# Mutations in a nanobody against a minimal CRISPR polymerase domain-containing protein

The target is the minimal CRISPR polymerase domain-containing protein of *Nocardioides marmoriginsengisoli*, or possibly one domain of it.

Target sequence: MTMPDRQGWVAIADGDEVGALLDTFATVNDLDGLVRTSRQIDSDREHLSRWFIDLGATVALTVADTVIASGGGEPPGAAQYPSFDPTWSVGVGVDIAGARAALAVAKALGRNRVIDGRRWQVD

Starting nanobody, numbered sequentially: QVQLVESGGGLVQAGDSLRLSCAASGRTSGLLVMGWFRQAPGKERERVASIVLSVGLTDYADSVKGRFTISRDNAKRTLYLQMNTLKPEDTAVYYCAANEEGDYDYWGQGTQVTVSS

Predicted starting complex, target first:
Amino acid sequence: MTMPDRQGWVAIADGDEVGALLDTFATVNDLDGLVRTSRQIDSDREHLSRWFIDLGATVALTVADTVIASGGGEPPGAAQYPSFDPTWSVGVGVDIAGARAALAVAKALGRNRVIDGRRWQVD
Amino acid sequence: QVQLVESGGGLVQAGDSLRLSCAASGRTSGLLVMGWFRQAPGKERERVASIVLSVGLTDYADSVKGRFTISRDNAKRTLYLQMNTLKPEDTAVYYCAANEEGDYDYWGQGTQVTVSS
Repeated sequence: MTMPDRQGWVAIADGDEVGALLDTFATVNDLDGLVRTSRQIDSDREHLSRWFIDLGATVALTVADTVIASGGGEPPGAAQYPSFDPTWSVGVGVDIAGARAALAVAKALGRNRVIDGRRWQVD
Repeated sequence: QVQLVESGGGLVQAGDSLRLSCAASGRTSGLLVMGWFRQAPGKERERVASIVLSVGLTDYADSVKGRFTISRDNAKRTLYLQMNTLKPEDTAVYYCAANEEGDYDYWGQGTQVTVSS
């Protein structure tokens, strides 16, 4: 890269093992735990969405435990992301397909991390 | 559609080294990450080491850092785990695994490593 990167980025953020966590409450009929956890996930998703918007990014999708955002220039670094419990994993790419692949890598490496797949170019 | 076959396990003494191999065959072009897992009797399976196939980025469990090294050959169809300074607590069945979409989708049958004191 000889100039500031003008290529945009896509980030897909996904809550870590949220489905399994909710299923645990459902299996033991703990409705209070299910509601509290579901509301926590919603709140964290909304927090993350606002955080992206405050950075000047566009939020393209928010559902359940997923946020998809896009922007120009450099994407946020891993240390800049808000911390949540349960944790989230993020994949970054030049497009949705690349971001999705990077997210799969984040999950395979143990979750709770940001993987920027845009930097996987062979030199 | 991907087959993984481990080899190289055996019985060794504490302090010895051992190198595991995993041959991958079939439709491997979609794989993103490969890794080694282990399961000791009565314990849950744990991830030992992983490597991102496109760039060679690695990640290790704390219990093996500095002792184990994950690597692959130039053809990218064989995964290795070099295990140095083996301890009795490393005794386990070791599995090769590969990720394509989100989770490790493909697993080998495992190879036993036994470290005697």

All structures and binding outcomes here are computed rather than measured.

## Trial 1: S54M/Y104F

In predicted binding, the S54M/Y104F nanobody greatly underperforms the running best, here the starting design. Binder Y104 originally lies against target A108 and hydrogen-bonds to its backbone, while S54 grazes target W120. The variant cannot be placed reliably and is dropped. Losing the tyrosine hydroxyl may explain this, although S54M could contribute.

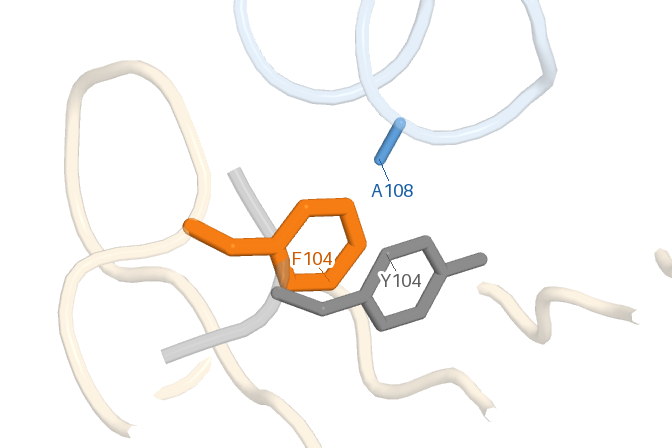
Y104F beside target A108, with the old side chain gray, the new one orange and target residues blue. Throughout, dashed lines are the polar contacts of just the one model drawn; the description keeps to bonds found in a majority of the models.

## Trial 2: L32A/G102A

The modelled interface for L32A/G102A is far worse than that of the running best. Binder L32 rests on target A101 and V105, and G102 skims target A104, K107 and A108. No dependable binding mode survives mutation. Shortening leucine may remove hydrophobic cover, or a methyl at 102 may restrict CDR3.

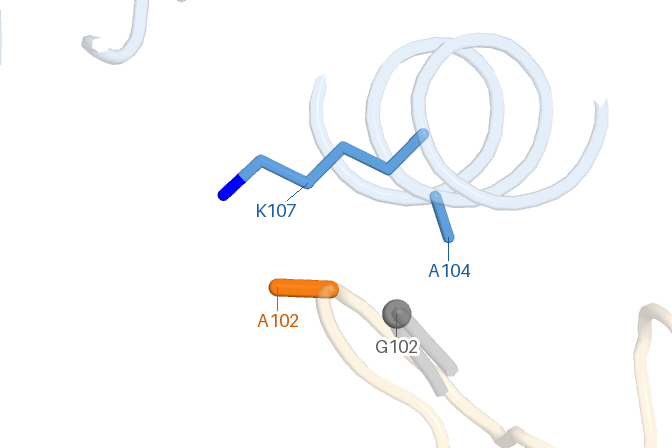
G102A with target A104 and K107.

## Trial 3: L32F/V55M

Predicted affinity for L32F/V55M is severely compromised, so the starting design stands. Larger side chains replace binder L32, on target A101 and V105, and binder V55, on target W120, and the variant finds no convincing position. Both substitutions remain hydrophobic, suggesting that shape also matters.

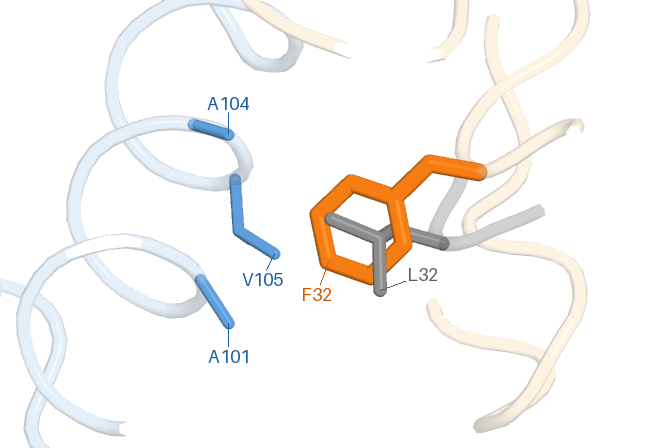
L32F with target A101, A104 and V105.

## Trial 4: V55D/G102N

V55D/G102N outperforms the running best in predicted binding and replaces it. Binder D55 only brushes target W120, where valine packed, and neighbouring S54 now lies against the ring. Binder N102 keeps only glycine's marginal contact with target A104. The altered CDR2 packing may help, but neither mutation is tested alone.

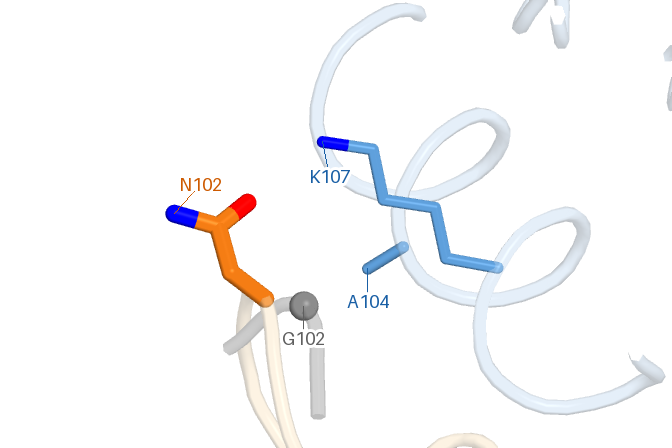
G102N with target A104 and K107.

## Trial 5: V52K/Y104E

The interface for V52K/Y104E is expected to be far worse than that of the running best. Binder V52 covers target V105 and L109, and Y104 holds target A108. The variant has no credible docking, plausibly because burying charges against these nonpolar residues is costly.

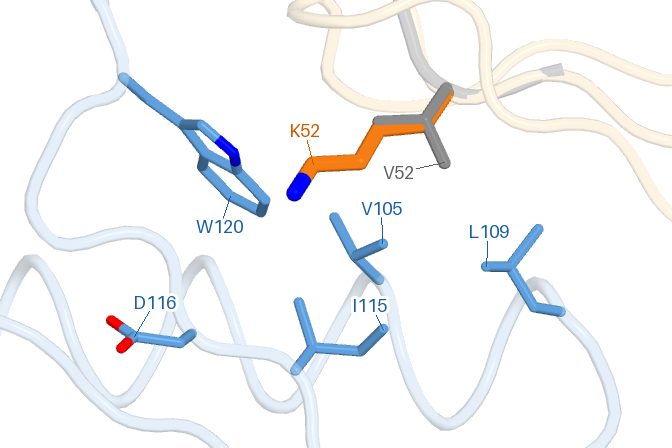
V52K, overlaid on the earlier pose, with target V105, L109 and W120.

## Trial 6: V33T/D59K

Computed affinity for V33T/D59K is heavily compromised. Binder V33 contacts target V105 and A108, while D59 forms a salt bridge with target R113. The variant's placement is unresolved. Threonine would bring a hydroxyl to a hydrophobic patch, and lysine would turn attraction into repulsion; either could be responsible.

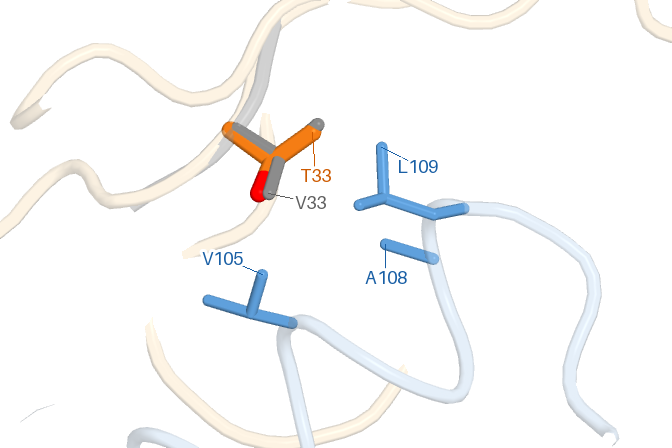
V33T, overlaid on the earlier pose, with target V105, A108 and L109.

## Trial 7: D55V/E101F

D55V/E101F underperforms the running best in modelled binding and is discarded. The restored binder V55 again packs against target W120, but S54 stops doing so. Binder F101 merely skims target R100 and A104, little more than glutamate's light touch on A104. The added hydrophobicity apparently buys little burial.

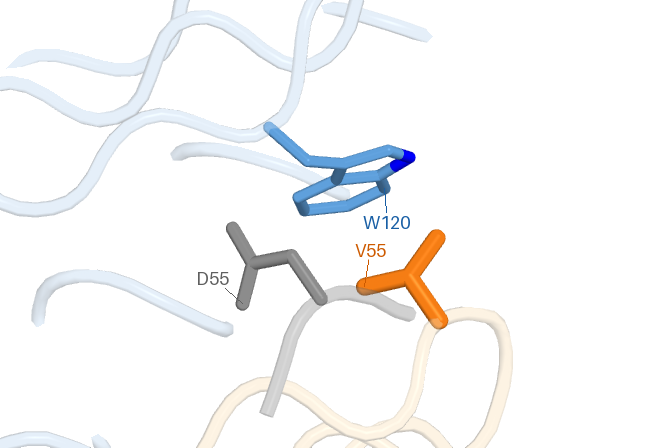
D55V with target W120.

## Trial 8: D103W/Y104I

The predicted interface for D103W/Y104I is far poorer than that of the running best. Binder D103, initially salt-bridged to target R111, by now hardly reaches it, whereas Y104 still bonds to the backbone of target A108. No reliable complex emerges. Isoleucine's lack of a ring and hydroxyl is a plausible cause, as is tryptophan's bulk.

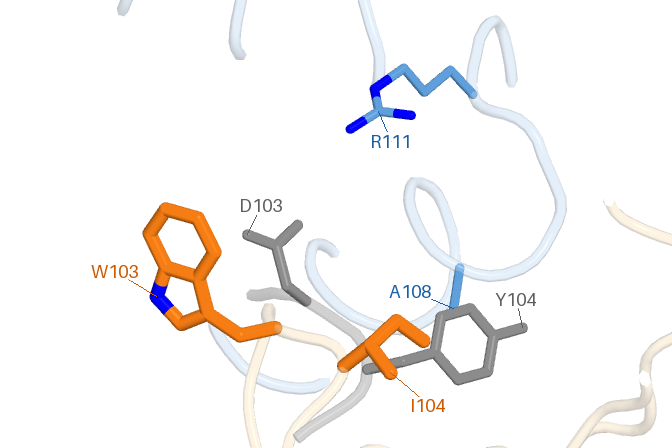
D103W/Y104I, overlaid on the earlier pose, with target A108 and R111.

## Trial 9: D55Y/N102Y

Expected affinity for D55Y/N102Y is compromised, and the pair is set aside. Binder Y55 engages target W120 more fully than aspartate, but Y102, like asparagine, only grazes target A104. Framework R47 of the binder loses its packing against target L109, which may outweigh the new aromatic contact.

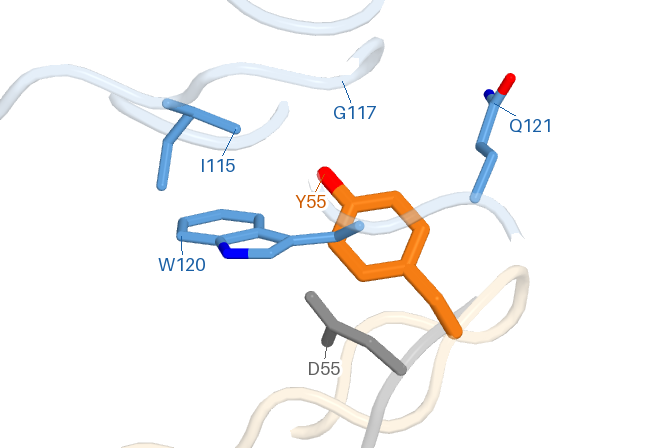
D55Y with target I115, G117, W120 and Q121.

## Trial 10: N99M/D105E

Predicted binding of N99M/D105E surpasses that of the running best, and both mutations are carried forward. Binder N99 packs only against target A108, whereas M99 spans A104, V105 and A108. Binder V33 and S50 gain packing against target L109, while L32 loses target A101. Binder position 105 makes no stable contact either way, so methionine's flexible, nonpolar fit along the helix is the likelier cause, though it is not isolated.

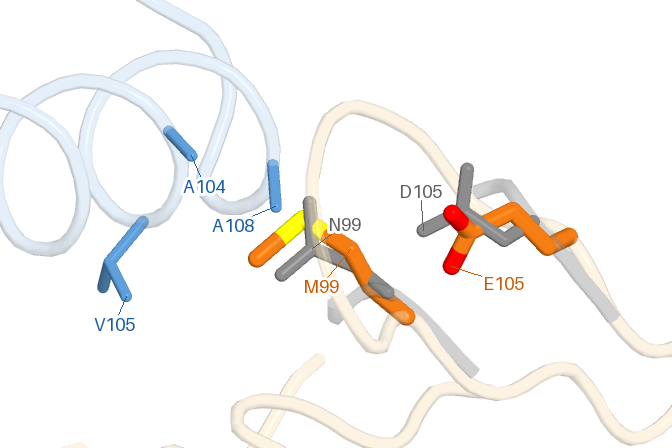
N99M/D105E with target A104, V105 and A108.

## Trial 11: V33Y/S54M

The computed interface for V33Y/S54M is far worse than that of the running best. Binder V33 nestles among target V105, A108 and L109, and S54 both contacts and hydrogen-bonds to target W120. The variant lacks a trustworthy placement. Tyrosine may overfill valine's space, and methionine removes serine's hydroxyl.

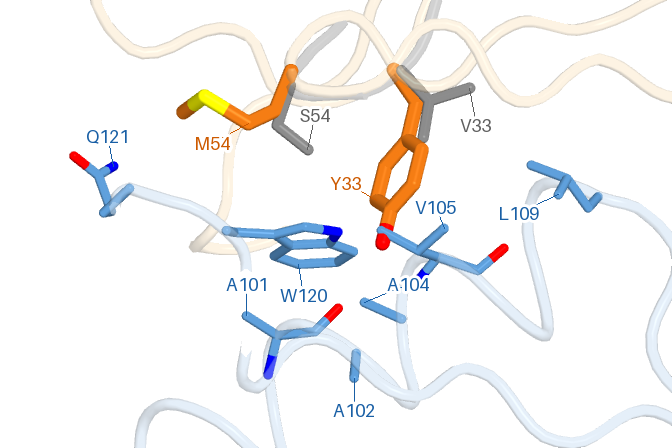
V33Y/S54M, overlaid on the earlier pose, with target V105, L109 and W120.

## Trial 12: S50V/D59Y

Modelled affinity for S50V/D59Y falls sharply. Binder S50 and D59 both lie against target L109; the serine also bonds to the backbone of target A108, and the aspartate pairs with target R113. No clear binding mode remains, perhaps because the hydroxyl and the negative charge disappear together.

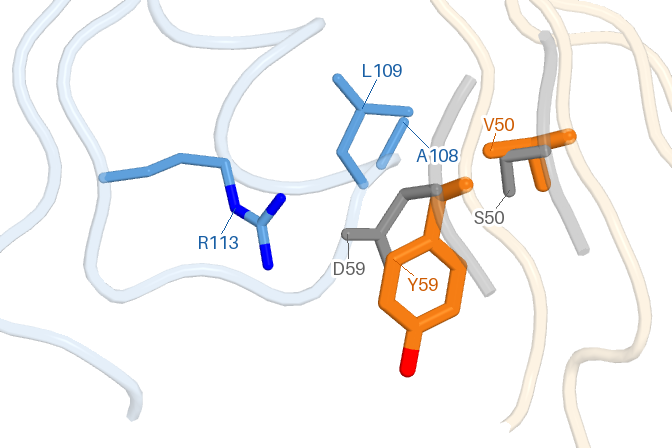
S50V/D59Y with target A108, L109 and R113.

## Trial 13: S50T/E101D

S50T/E101D greatly underperforms the running best in predicted binding. Binder T50 loses serine's backbone hydrogen bond to target A108 and scarcely meets A108 or L109, while binder V33 also loses L109. Binder D101 brushes target A104 as glutamate does. This suggests that even one extra methyl fits poorly at position 50.

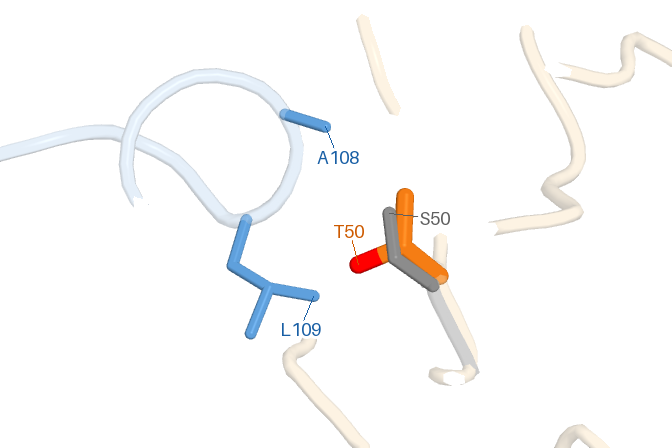
S50T with target A108 and L109.

## Trial 14: L32I/S50M

The interface for L32I/S50M is predicted to be far worse than that of the running best, which stays unchanged. Binder L32 rests on target V105 and S50 engages target A108 and L109, but the variant cannot be positioned with confidence. Crowding at 50 would fit the valine and threonine results, although isoleucine's different branching may also matter.

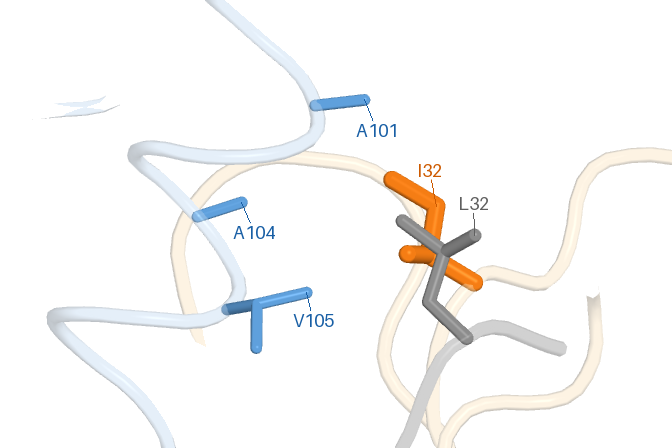
L32I with target A101, A104 and V105.

## Trial 15: S29K/E101Y

Predicted affinity for S29K/E101Y is improved, making it the running best. Binder K29 reaches target D123, an oppositely charged residue, where serine had no stable partner. Binder Y101 trades glutamate's faint contact with target A104 for packing and a backbone hydrogen bond with target R100. Binder N102 also bonds to R100. Either mutation may help by widening the interface.

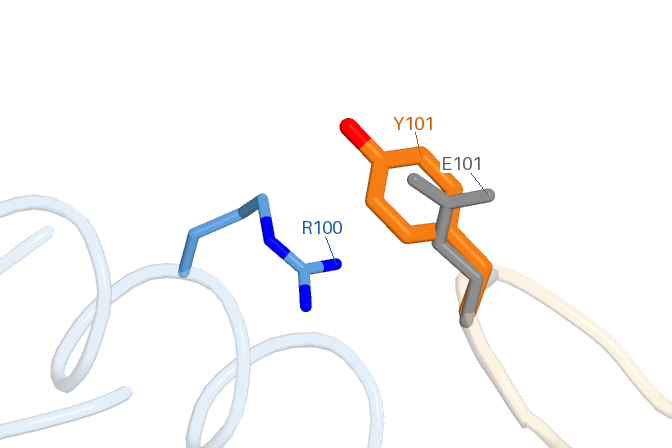
E101Y with target R100.

## Trial 16: L32F/Y101E

L32F/Y101E underperforms the running best in computed binding and is not kept. Binder L32 covers target A101 and V105, but F32 lies against W120 instead, and binder V52 loses V105. Binder E101 again only skims target A104, and both hydrogen bonds to target R100 vanish. Either disruption could explain the decline.

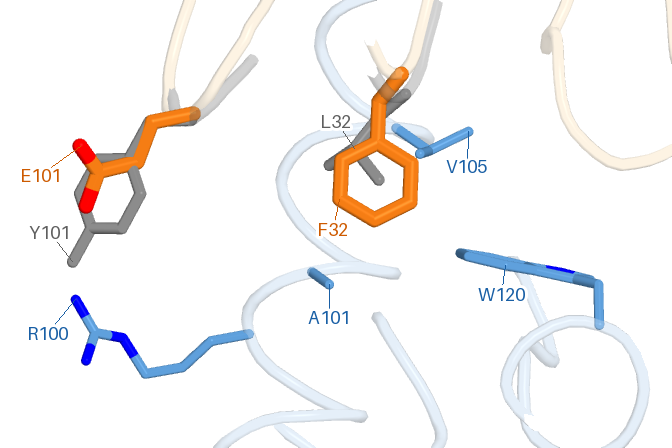
L32F/Y101E with target R100, A101, V105 and W120.

## S29K/V55D/N99M/E101Y/G102N/D105E

The overall best design comes from trial 15 and also carries the mutations of trials 4 and 10. Its predicted binding is far better than that of the starting design, with moderate confidence in the modelled interface.

Final sequence: QVQLVESGGGLVQAGDSLRLSCAASGRTKGLLVMGWFRQAPGKERERVASIVLSDGLTDYADSVKGRFTISRDNAKRTLYLQMNTLKPEDTAVYYCAAMEYNDYEYWGQGTQVTVSS

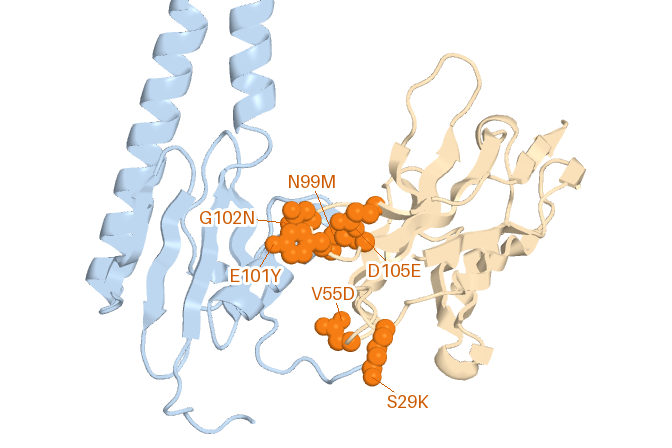
The final complex, with the target pale blue, the binder pale orange and side chains that differ from the start as orange spheres.

The predictions favor nonpolar cover of the target helix bearing A101, A104, V105, A108 and L109, supplied by binder L32, V33, V52, L57 and M99. They also favor hydrogen bonds to the target backbone, from binder Y104 to A108 and from R47 to L109. Small serine is preferred at binder position 50, although its bond to target A108 is not seen in the final model.

Around this core, the favored design pairs acidic binder D59 with target R113, Y101 and N102 with target R100, and K29 with target D123. Small polar binder residues appear to suit target W120: S54 packs against it and D55 ultimately hydrogen-bonds to it.

Because mutations come in pairs, individual preferences remain inferences. In the binder, the predictions argue against enlarging S50 or S54, replacing Y104, reshaping L32, adding bulk or polarity at V33 or V52, and removing the negative charge of D59.